# Mutating a nanobody against a YCII-related domain protein

The target is a YCII-related domain-containing protein from the Terrabacteria group: MGNYVLVYHGGGAGSTPEDVDRTMKAWMAWFAELGDALVDGGNPTVRTKLVSPDGSVTDDPNGPTGYSVIQADSIDAAVELAKGCPGLADGTSVQVAETVRM

The starting nanobody, numbered sequentially along its chain, is: QVQLQESGGGLVQAGGSLRLSCAVSGITVDENVMYWYRQAPGKQRELVAIILNERLIMYADSAKGRFTISRDNTKNTVYLQMDNLKPEDTAVYYCNAEDDGEDYWGQGTQVTVSS

Here is the predicted structure of the unmutated complex.
């Protein structure tokens, strides 16, 4: 059993309040299905900056659009859980990163 | 058949409290995401609170710190405790659930907060 960071990229809610509400409900239903596997539902992100080794700072348009943390028995199990993400239908990709305990 | 029925609304003075109840049948509150919404006259219906389980609860900014969503799985009932009520909280409050892509709504209960 280990923790996996889910990093969301791309996607987007529709422009109407109804589209935003439907997207929110789909994500809540998925989190409920994850149950105890959901360690942290996370948050959407709105701005990403990249700090480079030389100290320079740039905007990163390819940065994450959100994150969550789940637990699973393996990275393959974590990937199977991630396939349920409703964002996949809206152009979101889900990056699954295995953590190690330090 | 799924049925949601709100109760506990009423008239209360600003600063007061009310506890709303949503009695649920046809689905179970412990296996479904449950929502509270409200709609003031002339405004769009807005989200107030969400409960997925006791560890995963979310509130709209307008409700944070004043409202508490909870559930009683043995009574199959969802609650909204509303404290420190303000006139701008005046609205019809609705219980809502989604199951298998279907939305279910209660009839609503009126909350009126006088100044």
């Amino acid at each position: 059993m280990g923790n996996y960071v889910l990093v969301y990229h791309g996607g987007g809610a529709g422009s109407t309040p109804e589209d935003v509400d439907r997207t929110m409900k789909a994500w809540m239903a998925w989190f409920a299905e994850l149950g105890d596997a959901l360690v942290d539902g996370g948050n959407p992100t709105v701005r990403t900056k990249l700090v480079s080794p030389d100290g320079s700072v740039t905007d990163d348009p390819n940065g994450p659009t959100g994150y969550s943390v789940i637990q699973a028995d393996s990275i393959d199990a974590a990937v199977e859980l991630a396939k349920g993400c409703p964002g996949l239908a809206d152009g979101t990709s889900v990056q699954v990163a295995e953590t190690v305990r330090m | 058949q799924v049925q949601l029925q709100e109760s506990g609304g009423g008239l209360v003075q600003a600063g007061g409290s009310l506890r709303l109840s949503c009695a649920v049948s046809g689905i179970t509150v412990d296996e479904n995401v449950m929502y509270w919404y409200r709609q003031a006259p002339g405004k769009q219906r807005e989200l107030v609170a969400i409960i997925l389980n006791e560890r995963l609860i979310m509130y709209a900014d307008s409700a944070k710190g004043r409202f508490t969503i909870s559930r009683d799985n043995t009574k199959n009932t969802v609650y909204l405790q509303m404290d420190n009520l303000k006139p701008e909280d005046t609205a019809v409050y609705y219980c809502n659930a989604e199951d298998d892509g279907e939305d279910y709504w209660g009839q609503g209960t009126q909350v009126t907060v006088s100044s």

All structures and binding outcomes here come from computation, and none has been measured.

## CDR2 and its surroundings

What does p.Val33Ala/p.Leu52Arg/p.Leu56Tyr do to the starting design? The binder's Val33, in CDR1, rests on the target's Met28, while in CDR2, Leu52 lies against Met28 and Phe31 and Leu56 grazes Leu38. The candidate is predicted to bind far worse, with no reliable placement on the target. A charged arginine may suit this nonpolar patch badly, but any of the three mutations could be responsible.

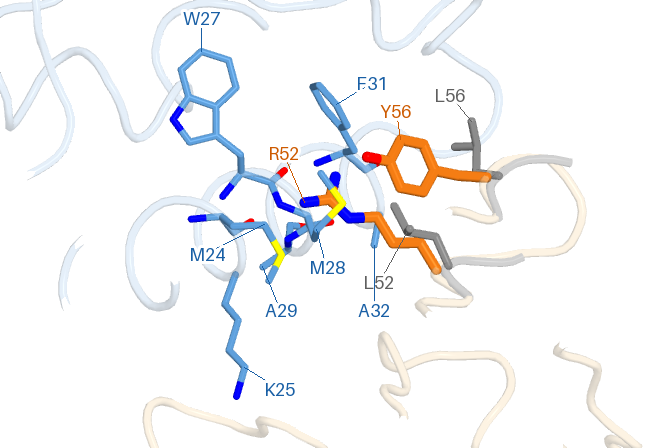
Mutations p.Leu52Arg/p.Leu56Tyr overlaid on the earlier pose near the target's Met28 and Phe31, with old side chains gray, new ones orange and target residues blue. Each close-up shows one of several predicted models, with close polar atoms joined by dashes; the text follows the consensus of the predictions, so the two can differ.

How about p.Arg55Lys, which keeps the positive charge of a CDR2 residue that brushes the target's Leu38 and Val39? Predicted binding is about the same, so the starting design stays. The lysine skims the target's Asp36 instead, and the binder's Asp103 adds packing against Lys25. Trading one glancing contact for another probably matters little.

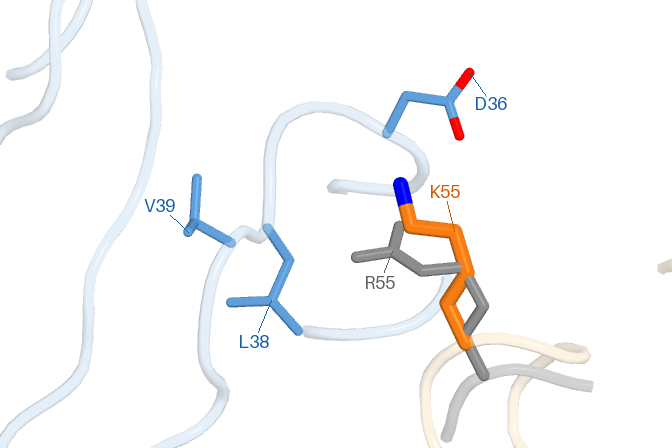
Mutation p.Arg55Lys with the target's Asp36, Leu38 and Val39.

Can p.Ile57Met make a difference at a CDR2 position with no steady hold on the target? The predicted effect is neutral, and the mutation is set aside. Methionine makes no lasting contact either, although the binder's Arg55 gains a salt bridge to the target's Asp36.

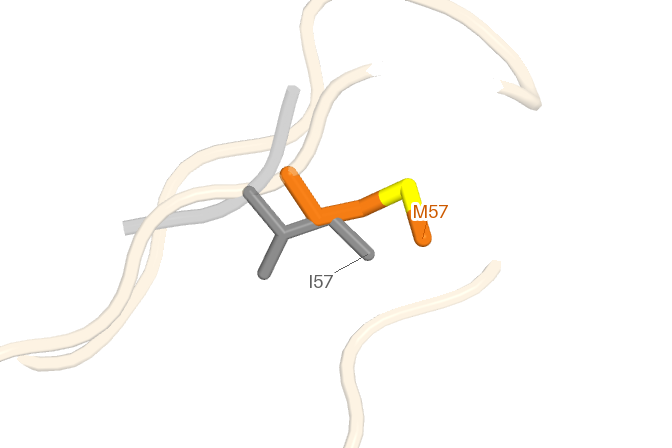
Mutation p.Ile57Met, with no target residue close enough to show.

What follows from p.Leu52Phe/p.Arg55Leu/p.Glu98Pro? It replaces the binder's leucine on Met28 and Phe31, its arginine beside Leu38 and Val39, and a CDR3 glutamate that just reaches Lys25. The result is a much poorer predicted binder, without a dependable pose. Phenylalanine might crowd the target's helix, or proline might distort CDR3; their effects cannot be separated.

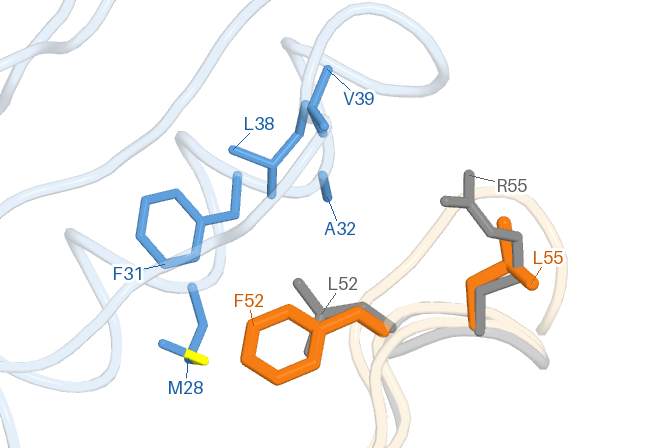
Mutations p.Leu52Phe/p.Arg55Leu overlaid on the earlier pose, with the target's Met28, Phe31, Leu38 and Val39.

## CDR3 and the face toward the target's Met24 and Lys25

Does p.Gly101Ser matter, given that this CDR3 glycine has no stable contact with the target? The predicted effect is strongly negative, and no convincing complex forms. Contacts do not explain this. Glycine allows backbone angles that other residues disfavor, so the loop may need it to keep its shape.

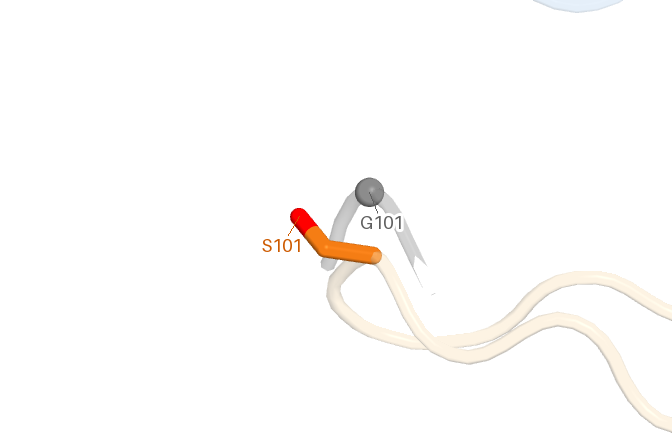
Mutation p.Gly101Ser, with no target residue within drawing range.

What happens when p.Ile50Val trims one carbon from the CDR2 side chain lying against the target's Met24 and Met28? This candidate is predicted to bind much worse and finds no settled position. With everything around it unchanged, the shorter valine may leave the two methionines poorly supported.

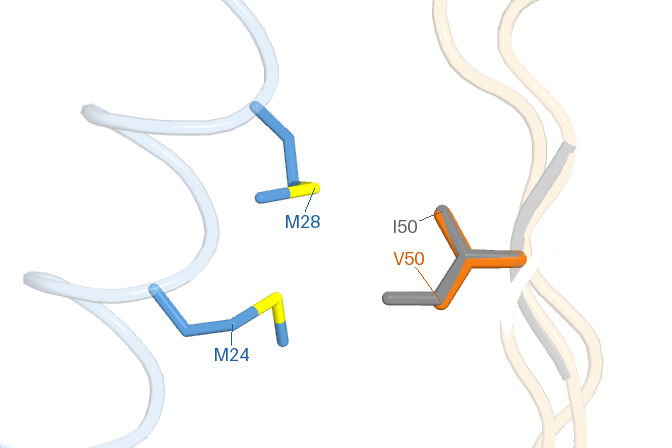
Mutation p.Ile50Val overlaid on the earlier pose, with the target's Met24 and Met28.

And p.Asn96Leu, at the CDR3 asparagine that hydrogen-bonds to the target's Lys25? Predicted binding is far worse, and the placement becomes uncertain. Leucine is similar in size but cannot accept a hydrogen bond, so it plausibly deprives the lysine of a partner that matters in the starting pose.

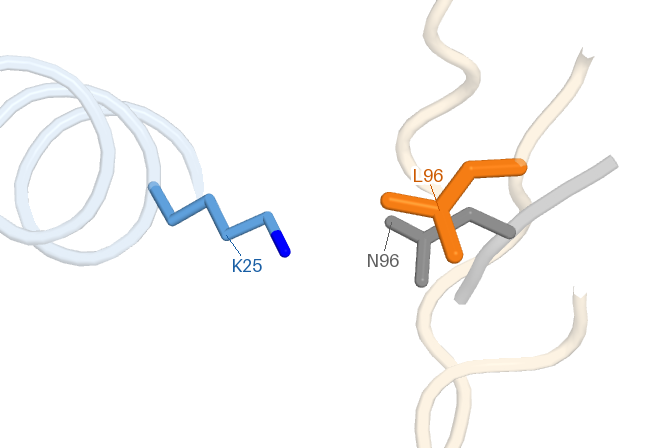
Mutation p.Asn96Leu beside the target's Lys25.

How does p.Tyr35Trp/p.Leu56Ile/p.Asp103Trp fare? The binder's Tyr35, in CDR1, sits against the target's Met24 and Lys25, Leu56 lightly touches Leu38, and Asp103, in CDR3, forms a salt bridge with Lys25. The predicted effect is heavily negative, leaving no trustworthy pose. Bulky tryptophans and the loss of a charge pair are both plausible causes, though neither is tested alone.

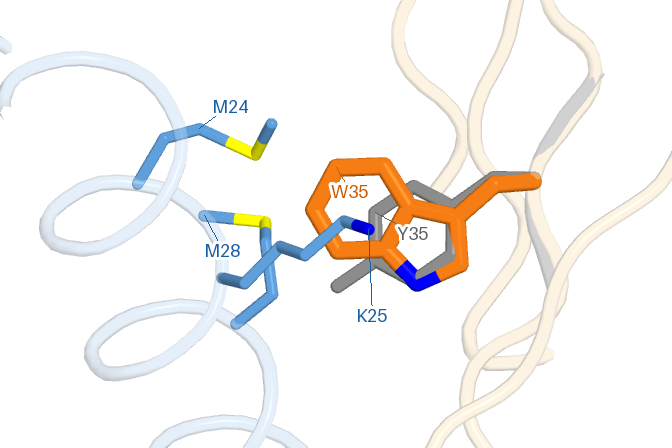
Mutation p.Tyr35Trp overlaid on the earlier pose, with the target's Met24, Lys25 and Met28.

What should we expect from p.Leu52Tyr/p.Met58Ile/p.Asn96Glu? The binder's Leu52 covers the target's Met28 and Phe31, its Met58 also leans on Met28, and its Asn96 hydrogen-bonds to Lys25. This is a far poorer predicted binder, with no credible arrangement on the target. Glutamate could in principle pair with the lysine, but its extra length or the reshaped nonpolar surface may outweigh that.

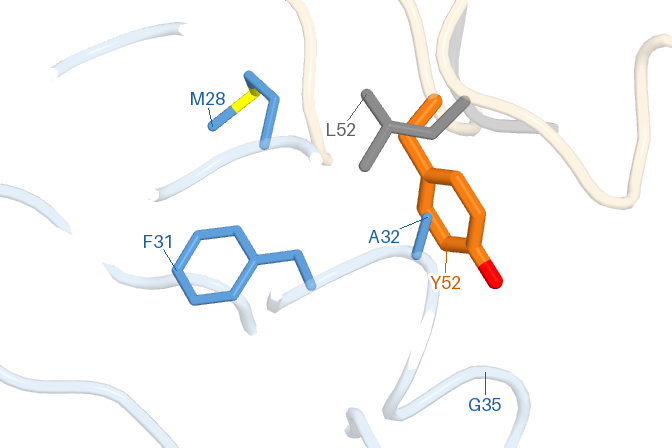
Mutation p.Leu52Tyr with the target's Met28, Phe31 and Ala32.

Where does p.Asn96Asp/p.Glu98Asp/p.Asp103Arg lead? All three CDR3 residues meet the target's Lys25: Asn96 by a hydrogen bond, Glu98 faintly and Asp103 by a salt bridge. The candidate is predicted to bind far worse and cannot be placed with confidence. Arginine at 103 could turn attraction to the lysine into repulsion, though the other mutations may contribute. The starting design remains the best design so far.

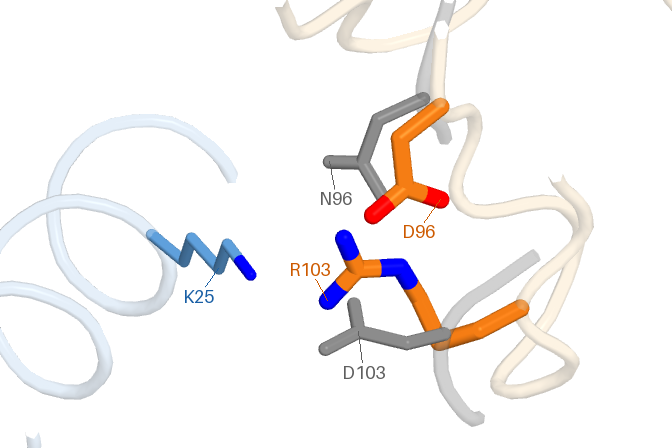
Mutations p.Asp103Arg/p.Asn96Asp around the target's Lys25.

## Along CDR2

What comes of combining p.Ile50Val/p.Arg55Lys/p.Leu56Ala? The binder's Ile50 presses on the target's Met24 and Met28, Arg55 brushes Leu38 and Val39, and Leu56 grazes Leu38. The predicted effect is positive, and this candidate becomes the best design so far.

The nanobody shifts on the target. Val50 keeps Met28, Ala56 settles against Phe31, and Lys55 lies on Val39 while forming a backbone-to-backbone hydrogen bond with Gly41. In the binder's framework, Gln44 gains packing on Pro17 and a hydrogen bond to Glu18, and Leu47 meets Met24. In exchange, Tyr35 leaves Met24, Tyr37 stops packing on Lys25, and Asn96 loses its hydrogen bond to that lysine.

On their own, p.Ile50Val was predicted to be very harmful and p.Arg55Lys neutral. The small Ala56 may permit a new fit in which valine is enough, but it is never tested alone, so the credit belongs to the combination.

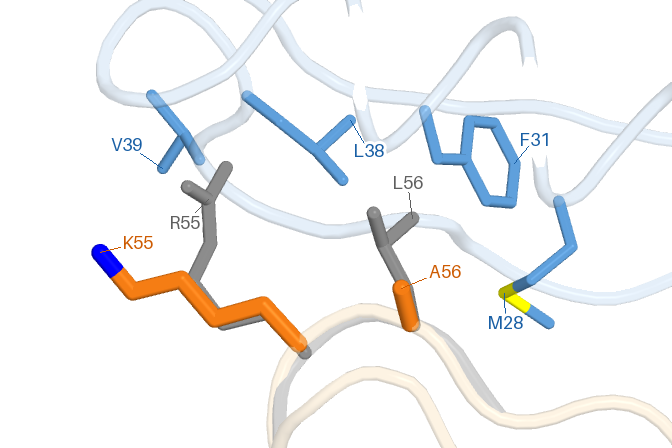
Mutations p.Arg55Lys/p.Leu56Ala, with the old binder overlaid on the new pose, near the target's Met28, Phe31, Leu38 and Val39.

Building on that design, what does p.Tyr59Val do at a position that only skims the target's Met24? It gives a better predicted binder and is carried forward. Valine touches Met24 just as lightly, and the binder's Leu52 loses its contact with Phe31, so the contacts do not account for the gain. A small, branched side chain may simply suit this stretch of the nanobody.

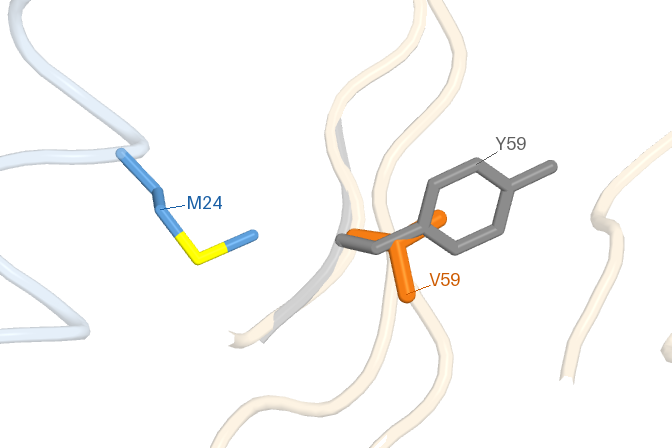
Mutation p.Tyr59Val near the target's Met24.

## Across the three CDR loops

Is anything changed by p.Glu98Asp, now that this CDR3 glutamate has no steady target contact? Predicted binding is essentially unchanged, and the mutation is not kept. Aspartate also stays clear of the target, while the binder's Leu52 regains Phe31. Shortening an unengaged side chain while keeping its charge seems to be tolerated.

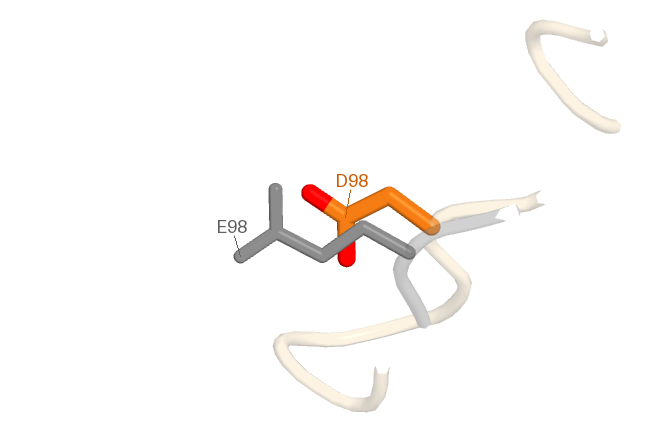
Mutation p.Glu98Asp, with no target residue near enough to appear.

What about p.Met58Gly, at a CDR2 methionine that now spans the target's Met24, Trp27 and Met28? The candidate is predicted to bind much worse, and no reliable pose survives. Glycine removes the whole side chain, probably leaving a gap over this nonpolar part of the helix and perhaps loosening the binder's backbone too.

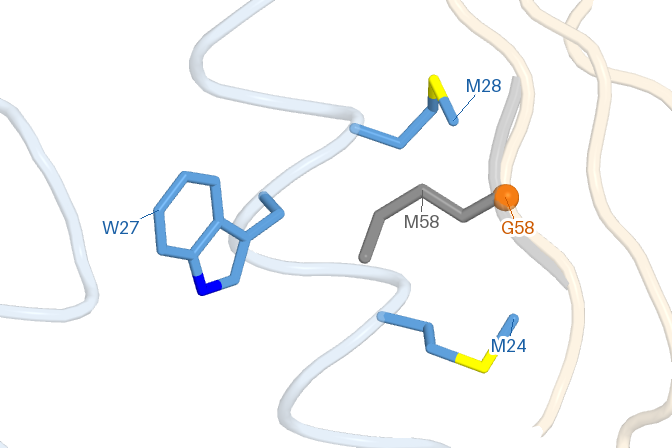
Mutation p.Met58Gly overlaid on the earlier pose, with the target's Met24, Trp27 and Met28.

How does p.Val59Phe compare, putting a ring where the binder's valine grazes the target's Met24? The predicted effect is negative, so valine stays. Phenylalanine makes the same faint contact, and the binder's Leu52 again reaches Phe31. The contacts offer no explanation, but both tyrosine and phenylalanine trail valine here, which suggests that aromatic bulk is unwelcome.

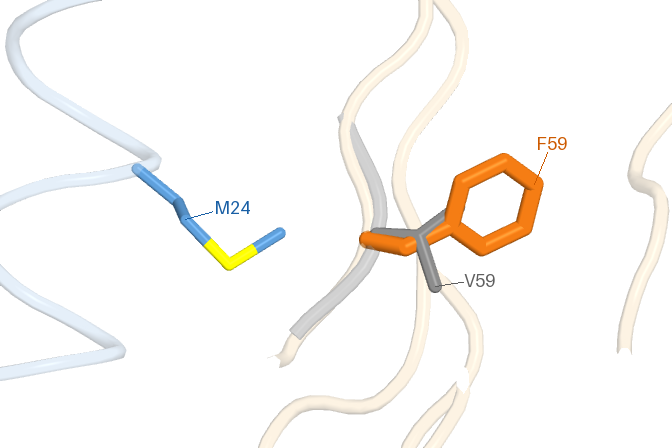
Mutation p.Val59Phe beside the target's Met24.

What results from p.Tyr35Pro/p.Leu52Thr/p.Ile57Leu? In the best design so far, Tyr35 rests on the target's Lys25, Leu52 lies against Met28 and Ala32, and Ile57 just reaches Met28. The candidate is a much poorer predicted binder, lacking a well-defined pose. Proline could disrupt the binder's strand, and threonine offers less nonpolar surface than leucine, but the blame cannot be assigned.

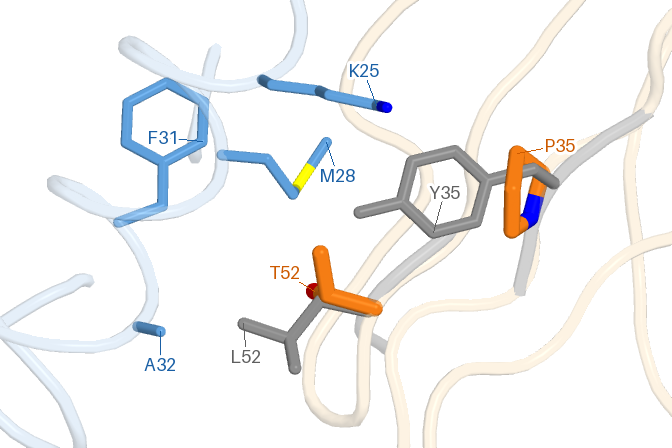
Mutations p.Leu52Thr/p.Tyr35Pro overlaid on the earlier pose, with the target's Lys25, Met28, Phe31 and Ala32.

What does p.Ile57Met do in this setting, where the binder's isoleucine lightly touches the target's Met28? The candidate is predicted to bind better and takes over as the best design so far. Methionine itself still only grazes Met28, but the binder's Lys55 now packs against Leu38, and Leu52 trades Met28 for Phe31. The benefit is probably indirect, with an unbranched side chain letting CDR2 adjust. The same mutation was neutral in the starting design, so its value appears to depend on the pose and neighboring residues.

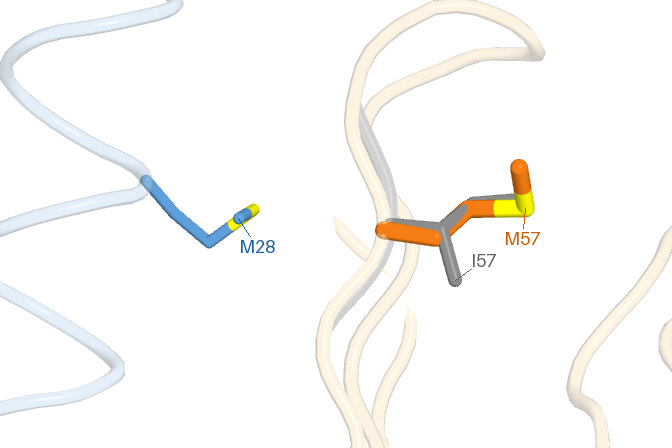
Mutation p.Ile57Met near the target's Met28.

Does p.Glu102Asp have an effect, at a CDR3 position without lasting target contact? Predicted binding stays about level, and glutamate is retained. The aspartate does not engage the target either, and preserving the charge likely leaves the loop much as it was.

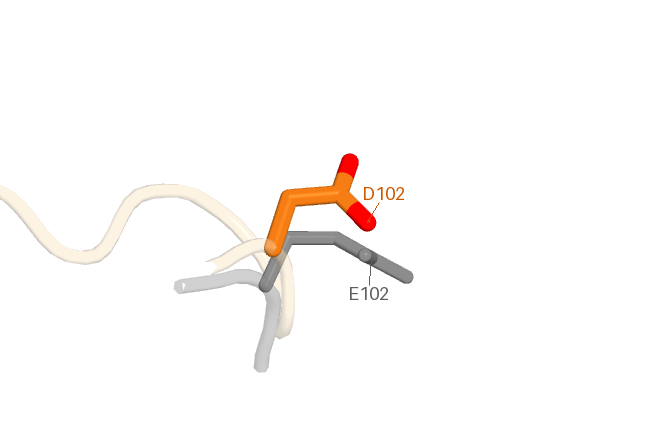
Mutation p.Glu102Asp, with no target residue close enough to draw.

## The whole interface

The best design overall carries p.Ile50Val/p.Arg55Lys/p.Leu56Ala/p.Ile57Met/p.Tyr59Val. It is predicted to bind far better than the starting nanobody, with a confidently modelled interface.

Its sequence is: QVQLQESGGGLVQAGGSLRLSCAVSGITVDENVMYWYRQAPGKQRELVAVILNEKAMMVADSAKGRFTISRDNTKNTVYLQMDNLKPEDTAVYYCNAEDDGEDYWGQGTQVTVSS

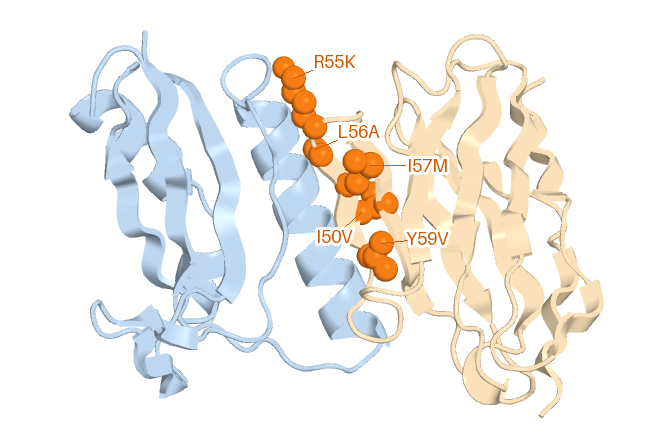
The final complex, with the target pale blue, the binder pale orange and side chains that differ from the start as orange spheres.

What does this target want from a binder? Above all, the predictions favor nonpolar CDR2 side chains fitted to its helix. The binder's Met58 covers Met24, Trp27 and Met28, Val50 meets Met28, Leu52 lies on Phe31 and Ala32, and the small Ala56 sits against Phe31. Beside the helix, the binder's Lys55 packs along the target's loop at Leu38 and Val39 and hydrogen-bonds to the backbone of Leu38 and Gly41. Methionine at 57 and valine at 59 are favored in this pose despite making little contact.

The target's charged residues are met by hydrogen-bonding side chains from the framework: Tyr37 for Asp21 and Lys25, and Gln44 for Glu18. Further packing comes from the binder's Tyr35 on Lys25, Gln44 and Glu46 on Pro17, Leu47 on Asp21 and Met24, and Lys64 on Pro44. The framework residues are never mutated here, so their importance is inferred from contacts alone.

The predictions argue against stripping the side chain from binder position 58 or placing an aromatic ring at 59. In the starting pose they also disfavor serine at 101, leucine at 96, and valine at 50 without its accompanying mutations. Every candidate that replaces Leu52 or Tyr35 is predicted to bind far worse, though always alongside other changes, so keeping both is the cautious choice.